# Designing a minibinder against a RelE/StbE family toxin

The target was a bacterial addiction module toxin of the RelE/StbE family.

Target sequence: MDSFDVIISPKALSQLNDYIDYLQYTLLNDQAAYNVWQDALETREQLSKVAGSLKFCAHPQLKKNGYRAIHFMRHRYLMLYRVEGTTAYVDAVYHQLQDYENTFADELKH

Starting minibinder sequence: MEREERRRRFRERLRRFAEFLGRVAGEEAREIAEEFIEEVEKNGDPEDPFEVMLEILEKYREVQKEKAKR

Modelled complex:
């Protein structure tokens, strides 16, 4: 039973596509690109089940605004999302090694 | 950018995605993608191309699940 609808923002989708394009067009690795696409779909499915039970981000500004992170199942990417009612809004996608909480928090101020 | 140019770029991006699926997942995946793209174009309400790509993958995944039940 799924508990949440998941909506992925245009920004989050663009970030994901940019990561995948690097694999596909720079590293010339169609299979790796496909694997990330599949993981994104599986991660969205998992999010629909667990969105309300994951911990908030540590950054005070993100925590105040209700942001949480869900990591991809087999890759070092993550989705930053927030829950409103029964909907999870994925507002960004980052690589795990980026300074993503500070980066996203700065975008929220503007 | 004009509406016609944006629609052409949108279709090109989706066609490249269909060709990509053909390379990594086979001709059936390409055919499913092209059929879905045709339906989106017929409805006249273009979506974000990345959202359409996710819907295509979801459709293909469901087709594979259905075949696995057989």
């Amino acid at each position: 039973m799924d508990s949440f609808d998941v909506i992925i923002s245009p920004k989050a989708l663009s970030q994901l596509n940019d990561y995948i394009d690097y694999l596909q067009y720079t590293l010339l690795n169609d299979q790796a690109a496909y694997n990330v696409w599949q993981d994104a779909l599986e991660t969205r499915e998992q999010l629909s089940k667990v969105a309300g039970s994951l911990k908030f981000c540590a950054h005070p500004q993100l925590k105040k605004n209700g942001y949480r992170a869900i990591h991809f199942m087999r890759h070092r990417y993550l989705m930053l999302y927030r829950v409103e009612g029964t909907t999870a809004y994925v507002d960004a996608v980052y690589h795990q090694l980026q300074d993503y909480e500070n980066t996203f928090a700065d975008e929220l101020k503007h | 950018m004009e509406r016609e140019e944006r629609r052409r770029r949108f279709r090109e991006r989706l066609r490249r995605f269909a060709e990509f699926l053909g390379r990594v997942a086979g001709e059936e995946a390409r055919e499913i993608a092209e059929e879905f793209i045709e339906e989106v174009e017929k409805n006249g309400d273009p979506e974000d191309p990345f959202e359409v790509m996710l819907e295509i993958l979801e459709k293909y995944r469901e087709v594979q699940k259905e075949k696995a039940k057989r």

All structures and effects on binding described here are a model's predictions, plausible but never measured.

## The binder's first and third helices

Design 1, G22L+L57V, scored far below the starting design. Binder L57, on helix 3, had packed against target W37 and L41, while G22, on helix 1, had no steady target contact. The model could not place the altered binder reliably, so the effects of shortening one side chain and adding another could not be separated.

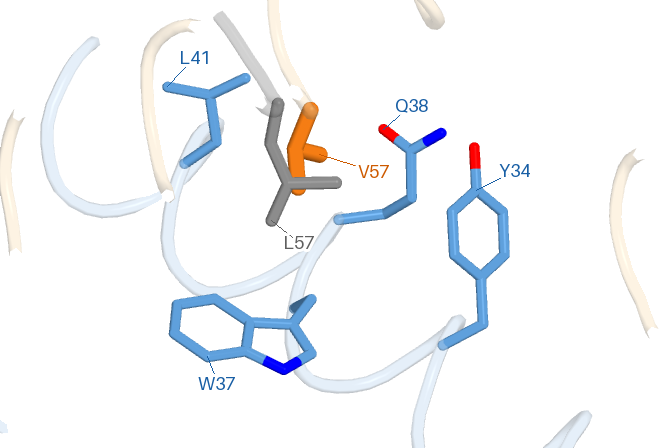
L57V beside target Y34, W37, Q38 and L41, with the old side chain in gray, the new one in orange and target residues in blue. Dashes in these pictures mark polar contacts in a single prediction; some don't hold up in repeat predictions, and the text doesn't count them.

Design 2, F17W+V24Y+F50H+E58F, was also predicted to bind far more weakly. Binder F17 had rested on target W37, V24 on target D30 and Y34, and F50 on target L13, S14 and N17, while binder E58 had formed a salt bridge with target R44. No dependable binding arrangement emerged, and no single change could be blamed. The starting sequence remained the working design.

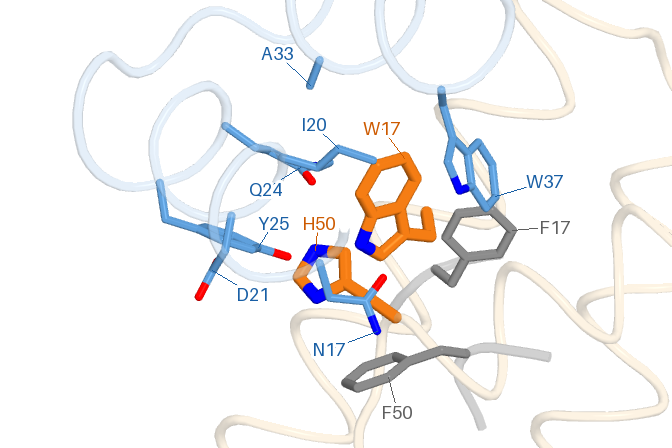
F50H and F17W with target N17, D21, Q24 and W37.

Design 3, L14M+E51Q, ranked higher and became the working design. Binder position 14 made no steady target contact as leucine or methionine. On helix 3, E51 had only grazed target L13, whereas Q51 packed against it. A neutral amide may sit more comfortably than a carboxylate beside leucine, although the methionine could also have contributed.

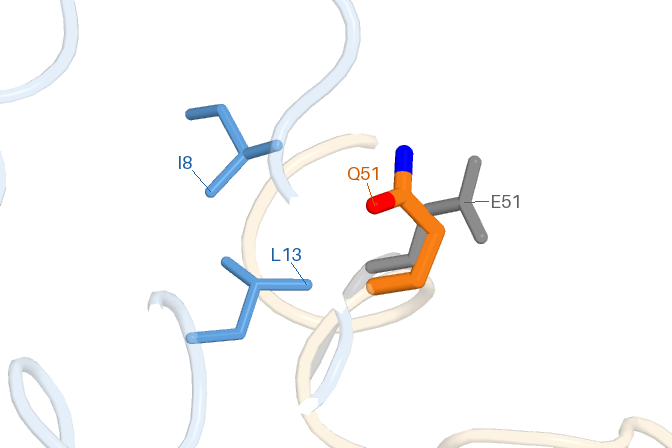
E51Q beside target I8 and L13.

With design 4, F50A+M53K, predicted binding was stronger again, and both changes were kept. Binder A50 still touched target L13 and N17, giving up the phenylalanine's contact with target S14. Binder K53 preserved the methionine's packing on target W37 and added a hydrogen bond to target N17. Lysine can do both because its hydrocarbon stem ends in an amino group, which may suit this boundary between aromatic and polar surface. Farther along, binder E58 gained packing on target R44, and binder R61 lost packing on target L41.

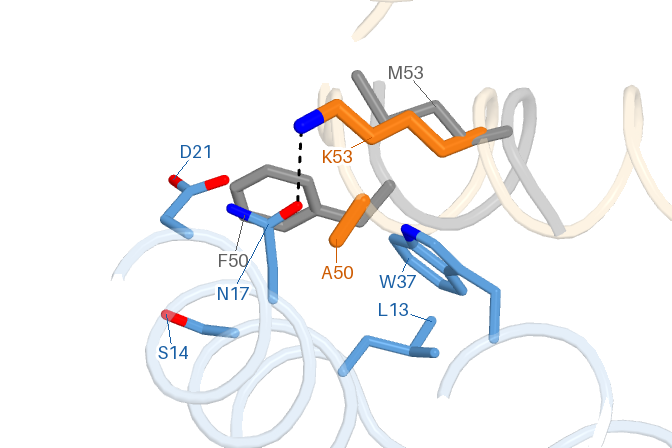
F50A and M53K with target L13, S14, N17, D21 and W37.

Design 5, R61E, scored level with the working design and was not adopted. Binder R61 had formed a salt bridge with target E45, whereas the glutamate merely brushed target L41. Since even reversing the charge made little difference, this bridge probably contributed little, as is common for ion pairs exposed to water.

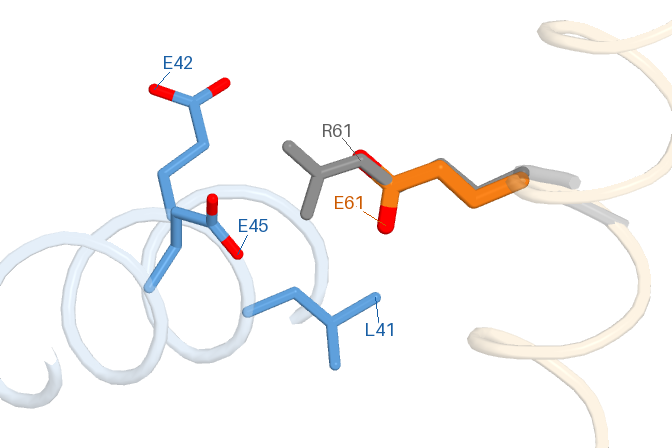
R61E near target L41, E42 and E45.

## The surface around target Y34 and W37

Design 6, R16F+F17R+V24A+K53R, was far less likely to bind, by the model. Binder R16 had only skimmed target Y25, but the other changes affected established contacts: binder F17 and K53 with target W37, K53 with target N17, and binder V24 with target D30 and Y34. The new complex was too uncertain to interpret. Putting a charge in place of a ring beside W37 was one possible cost among several.

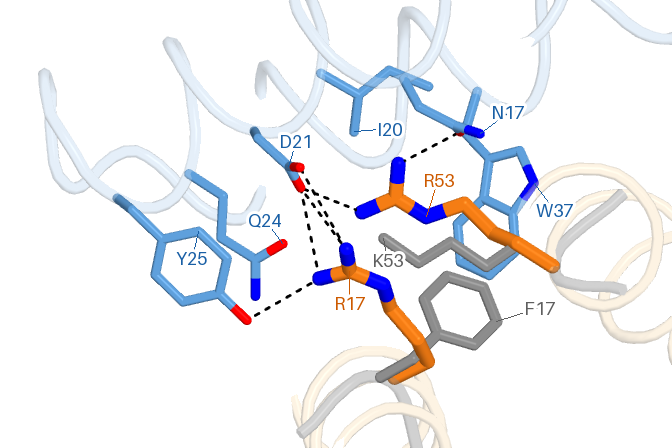
K53R and F17R with target N17, D21, Q24 and W37.

Design 7, F20H+Y60I, ranked far lower than the working design. Binder F20, on helix 1, had lain against target Q24, D30, A33, Y34 and W37. Histidine kept Q24, D30 and Y34 and hydrogen-bonded to D30, but no longer reached A33 or W37. Binder position 60 lost only a faint contact with target Y34. The smaller, more polar ring at position 20 was the likelier cause, though it was not tested alone.

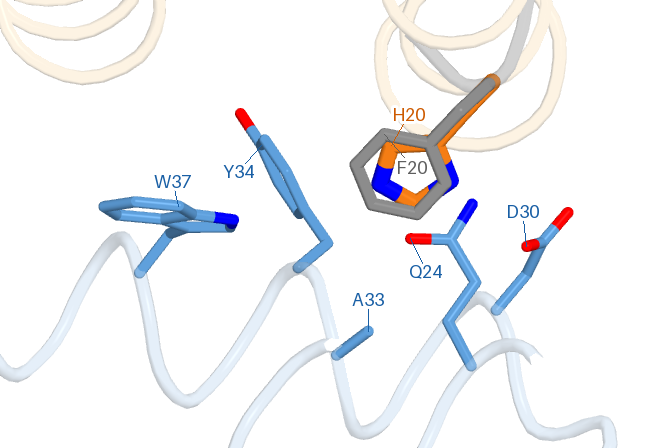
F20H among target Q24, D30, A33, Y34 and W37.

Predicted binding was weaker for design 8, F20M+L54F, and neither change was kept. Binder M20 packed only on target Q24 and D30, leaving A33, Y34 and W37. On helix 3, binder L54 had touched target L41 and R44, and F54 extended this to target I8, L13 and W37. Binder R16 also gained packing on target Y25, and binder V24 on target Q31. The added contacts apparently did not make up for losing the ring at position 20.

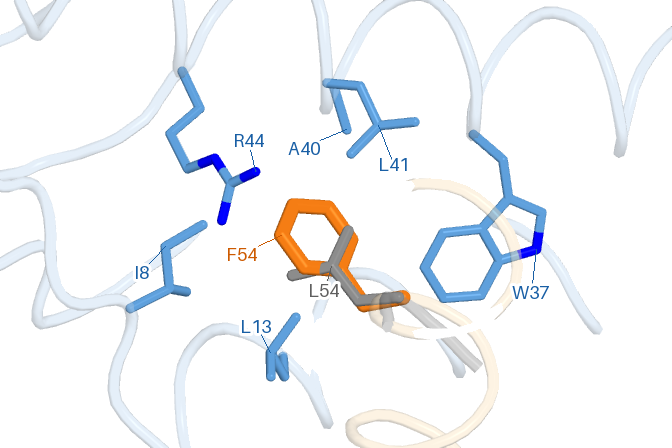
L54F among target I8, L13, W37, A40, L41 and R44.

## The loop and helix 3 near target L13

Design 9, D48H, was predicted to bind more tightly and became the working design. Binder D48, in the loop before helix 3, had made only glancing contact with target P10 and L13. Histidine packed on both and hydrogen-bonded to target S14, although binder E58 lost its packing on target R44. The gain belonged to this single change, probably because a largely neutral ring suits proline and leucine better than a small charged group does.

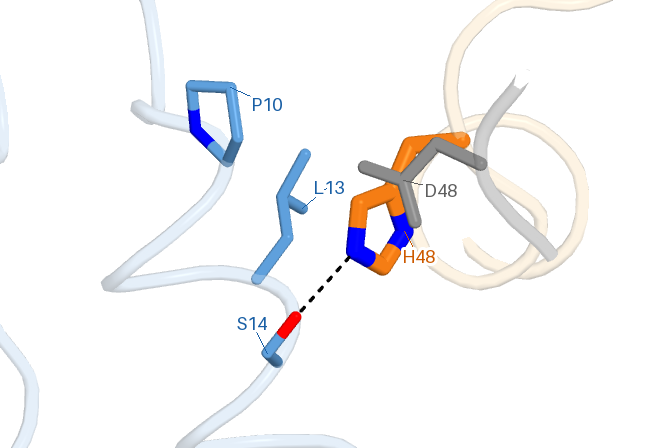
D48H beside target P10, L13 and S14.

Design 10, L54F+L57V, ranked about the same and was set aside. Binder L54, which now packed only on target W37, gave way to a ring touching target I8, L13, W37, A40, L41 and R44. Binder V57 touched target W37 and L41, where the leucine had by then retained only W37. Binder K53 gained a salt bridge with target D21, but binder H48 lost its contacts with target L13 and S14, so gains and losses may have cancelled. Valine at 57 was tolerated here, which cast suspicion on G22L in design 1, though its neighbors had since changed.

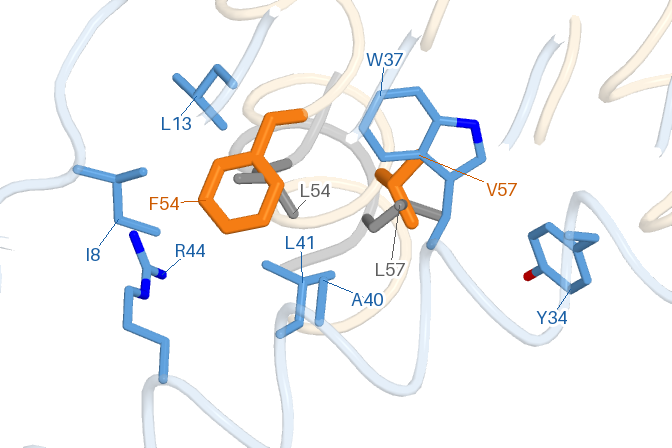
L54F and L57V with target I8, L13, W37, A40, L41 and R44.

## Helix 1 opposite target Q24 and D30

Design 11, F17W+F20Y, scored below the working design. Binder F17 had packed on target W37, but the larger tryptophan only brushed target Q24 and W37. Binder Y20 packed on target Q24 and D30 and hydrogen-bonded to the backbone of target D30 and Y34, losing the phenylalanine's packing on A33, Y34 and W37. Again binder K53 paired with target D21, and binder H48 let go of target L13 and S14. Larger aromatic side chains seemed to fit less well, though either could have been responsible.

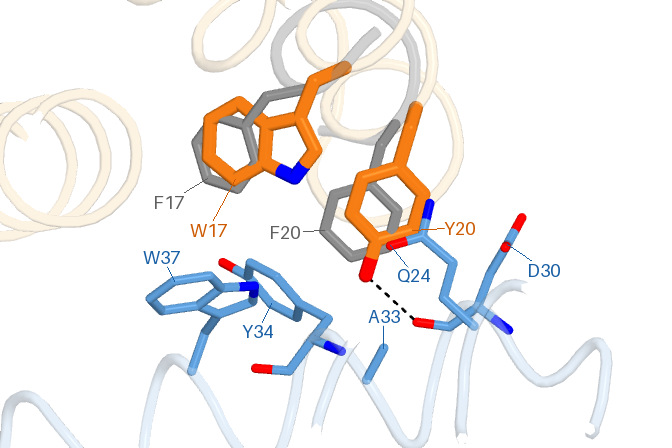
F20Y and F17W with target Q24, D30, A33, Y34 and W37.

Design 12, F20S, was predicted to bind more weakly. The binder's serine hydrogen-bonded to target Q24 and D30 but supplied none of the ring's packing, and a new contact between binder A50 and target W37 did not compensate. This change isolated position 20, and suggested that covering the nonpolar surface of target A33, Y34 and W37 mattered more than bonding to its polar rim.

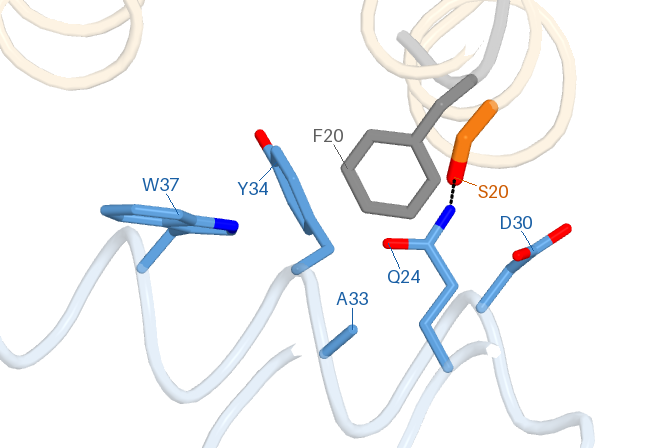
F20S among target Q24, D30, A33, Y34 and W37.

Design 13, F20Q+A25V+E58Q+R61I, ranked far lower. Binder Q20 packed on target Q24 and D30 and hydrogen-bonded to Q24 and the D30 backbone, but left A33, Y34 and W37. Binder position 25 touched target Y34 as either alanine or valine. Binder Q58 reduced the salt bridge with target R44 to a hydrogen bond, and binder I61 lost the bridge to target E45 and most contact with target L41. Binder H48 also left target P10, while binder A50 and L54 picked up target W37 and A40, respectively. Like every earlier replacement of F20, glutamine missed A33 and W37, which probably explained part of the drop.

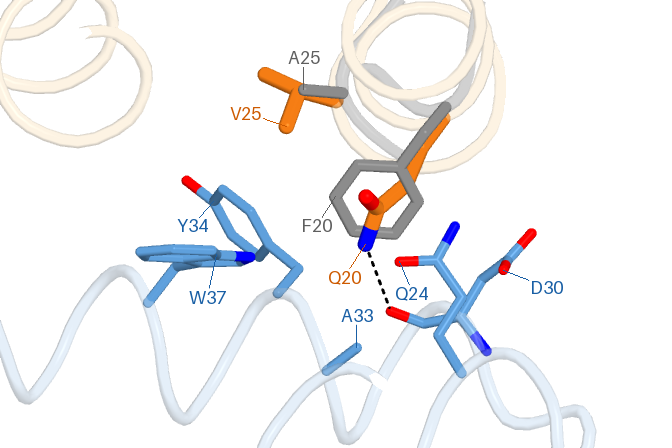
F20Q and A25V with target Q24, D30, A33, Y34 and W37.

## Helix 3 along the target face

Design 14, K42R+L54F, left predicted binding about unchanged, so design 9 remained the working design. Binder position 42, on helix 2, had no steady target contact before or after. Binder F54 again spread from target W37 to I8, L13, A40, L41 and R44, and binder H48 again lost target L13 and S14. The ring at 54 and the loop histidine may have competed for the surface around L13.

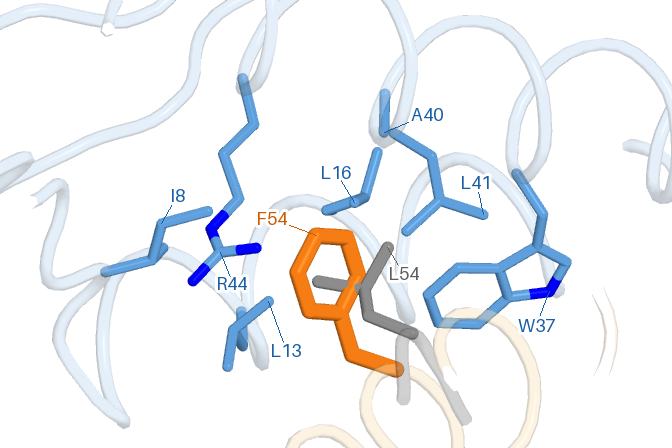
L54F with target I8, L13, L16, W37, A40, L41 and R44.

Design 15, E58Q+R61H, also scored about the same and was not carried forward. Binder Q58 kept its packing on target L41 but lost the salt bridge to target R44. Binder H61 held neither of the arginine's partners, target L41 and E45. Meanwhile binder E55 took over the pairing with R44, and binder L54 reached target A40. The original bridges appeared dispensable, perhaps partly because a neighboring acid could stand in.

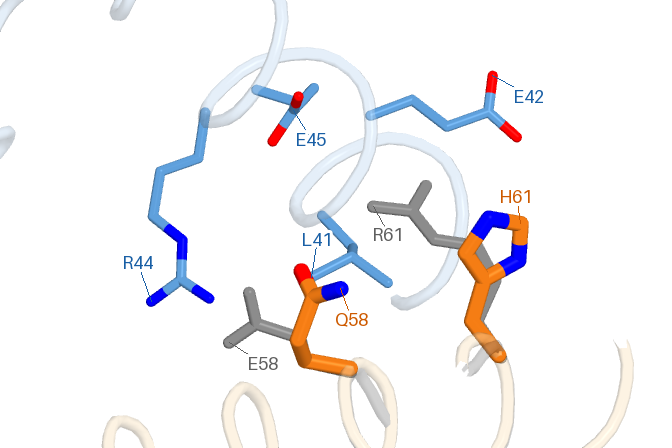
E58Q and R61H near target L41, E42, R44 and E45.

By the model, design 16, R13E+E41L+L54F+L57V, was more likely to bind, and it became the working design. Binder F54 covered target I8, L13, W37, A40, L41 and R44, and binder V57 touched target W37 and L41, while binder H48 lost target L13 and S14. Those two changes had made no difference in design 10, so the gain apparently required R13E, E41L or both. Contacts did not explain it. Binder R13 had already lost its starting interactions with target N17 and D21, E13 only grazed N17, and binder position 41, on helix 2, had no steady target contact with either side chain.

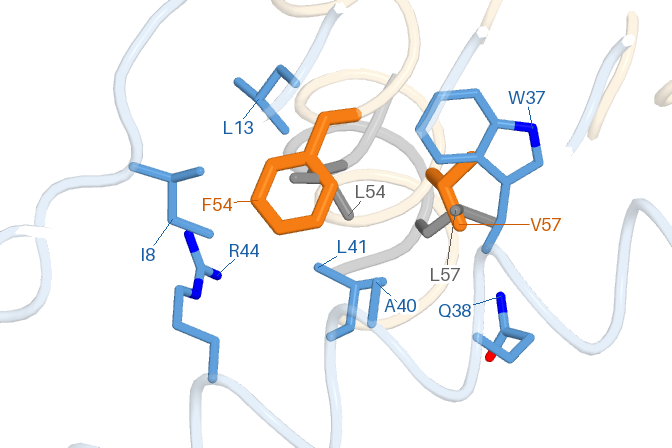
L54F and L57V among target I8, L13, W37, Q38, A40, L41 and R44.

Design 17, R16L+A50E, scored far below the working design and was discarded. Binder position 16 stayed at the fringe of target Y25. Binder E50 kept the alanine's contacts with target L13 and N17 and added target S14. Pressing a carboxylate against this partly nonpolar patch may have been costly, but losing binder R16 could also have mattered.

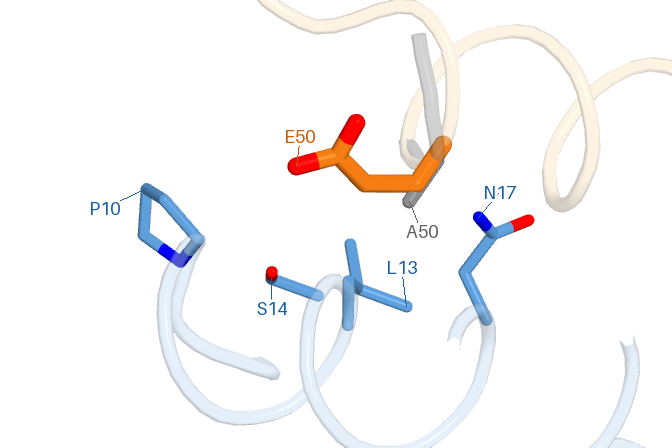
A50E beside target P10, L13, S14 and N17.

## What the target wants from a binder

Design 16 was the best overall. It had a confidently modelled interface, ranked far above the start, and carried R13E+L14M+E41L+D48H+F50A+E51Q+M53K+L54F+L57V.

Final sequence: MEREERRRRFREEMRRFAEFLGRVAGEEAREIAEEFIEEVLKNGDPEHPAQVKFEIVEKYREVQKEKAKR

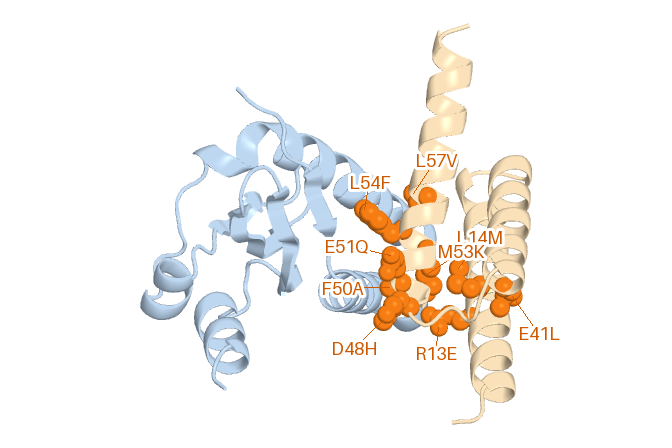
The whole final complex, with the target in pale blue, the binder in pale orange and side chains that differ from the start as orange spheres.

The predictions favored nonpolar packing around target W37 and Y34. Binder F20 was the clearest requirement, since every design that replaced it ranked lower, even when new hydrogen bonds formed. Binder F17, F54, V57 and the stem of K53 also packed on W37, while binder L21, V24 and A25 covered Y34. Leucine and phenylalanine both served at position 54, and leucine and valine at 57.

Near target P10, L13 and N17, the model preferred uncharged side chains at binder positions 48, 50 and 51, with a lysine at 53 able to hydrogen-bond to N17. Histidine at 48 was the only gain traced to a single change, and alanine at 50 and glutamine at 51 each arrived with a partner.

The salt bridges from binder E58 and R61 to target R44 and E45 were replaceable, and the one from binder R23 to target D30 was never tested. The predictions argued most strongly against trading the ring of F20 for polar contacts. On the less certain evidence of combined changes, they also argued against tryptophan or arginine at binder position 17, an acid at 50, and a hydrophobic replacement for R16.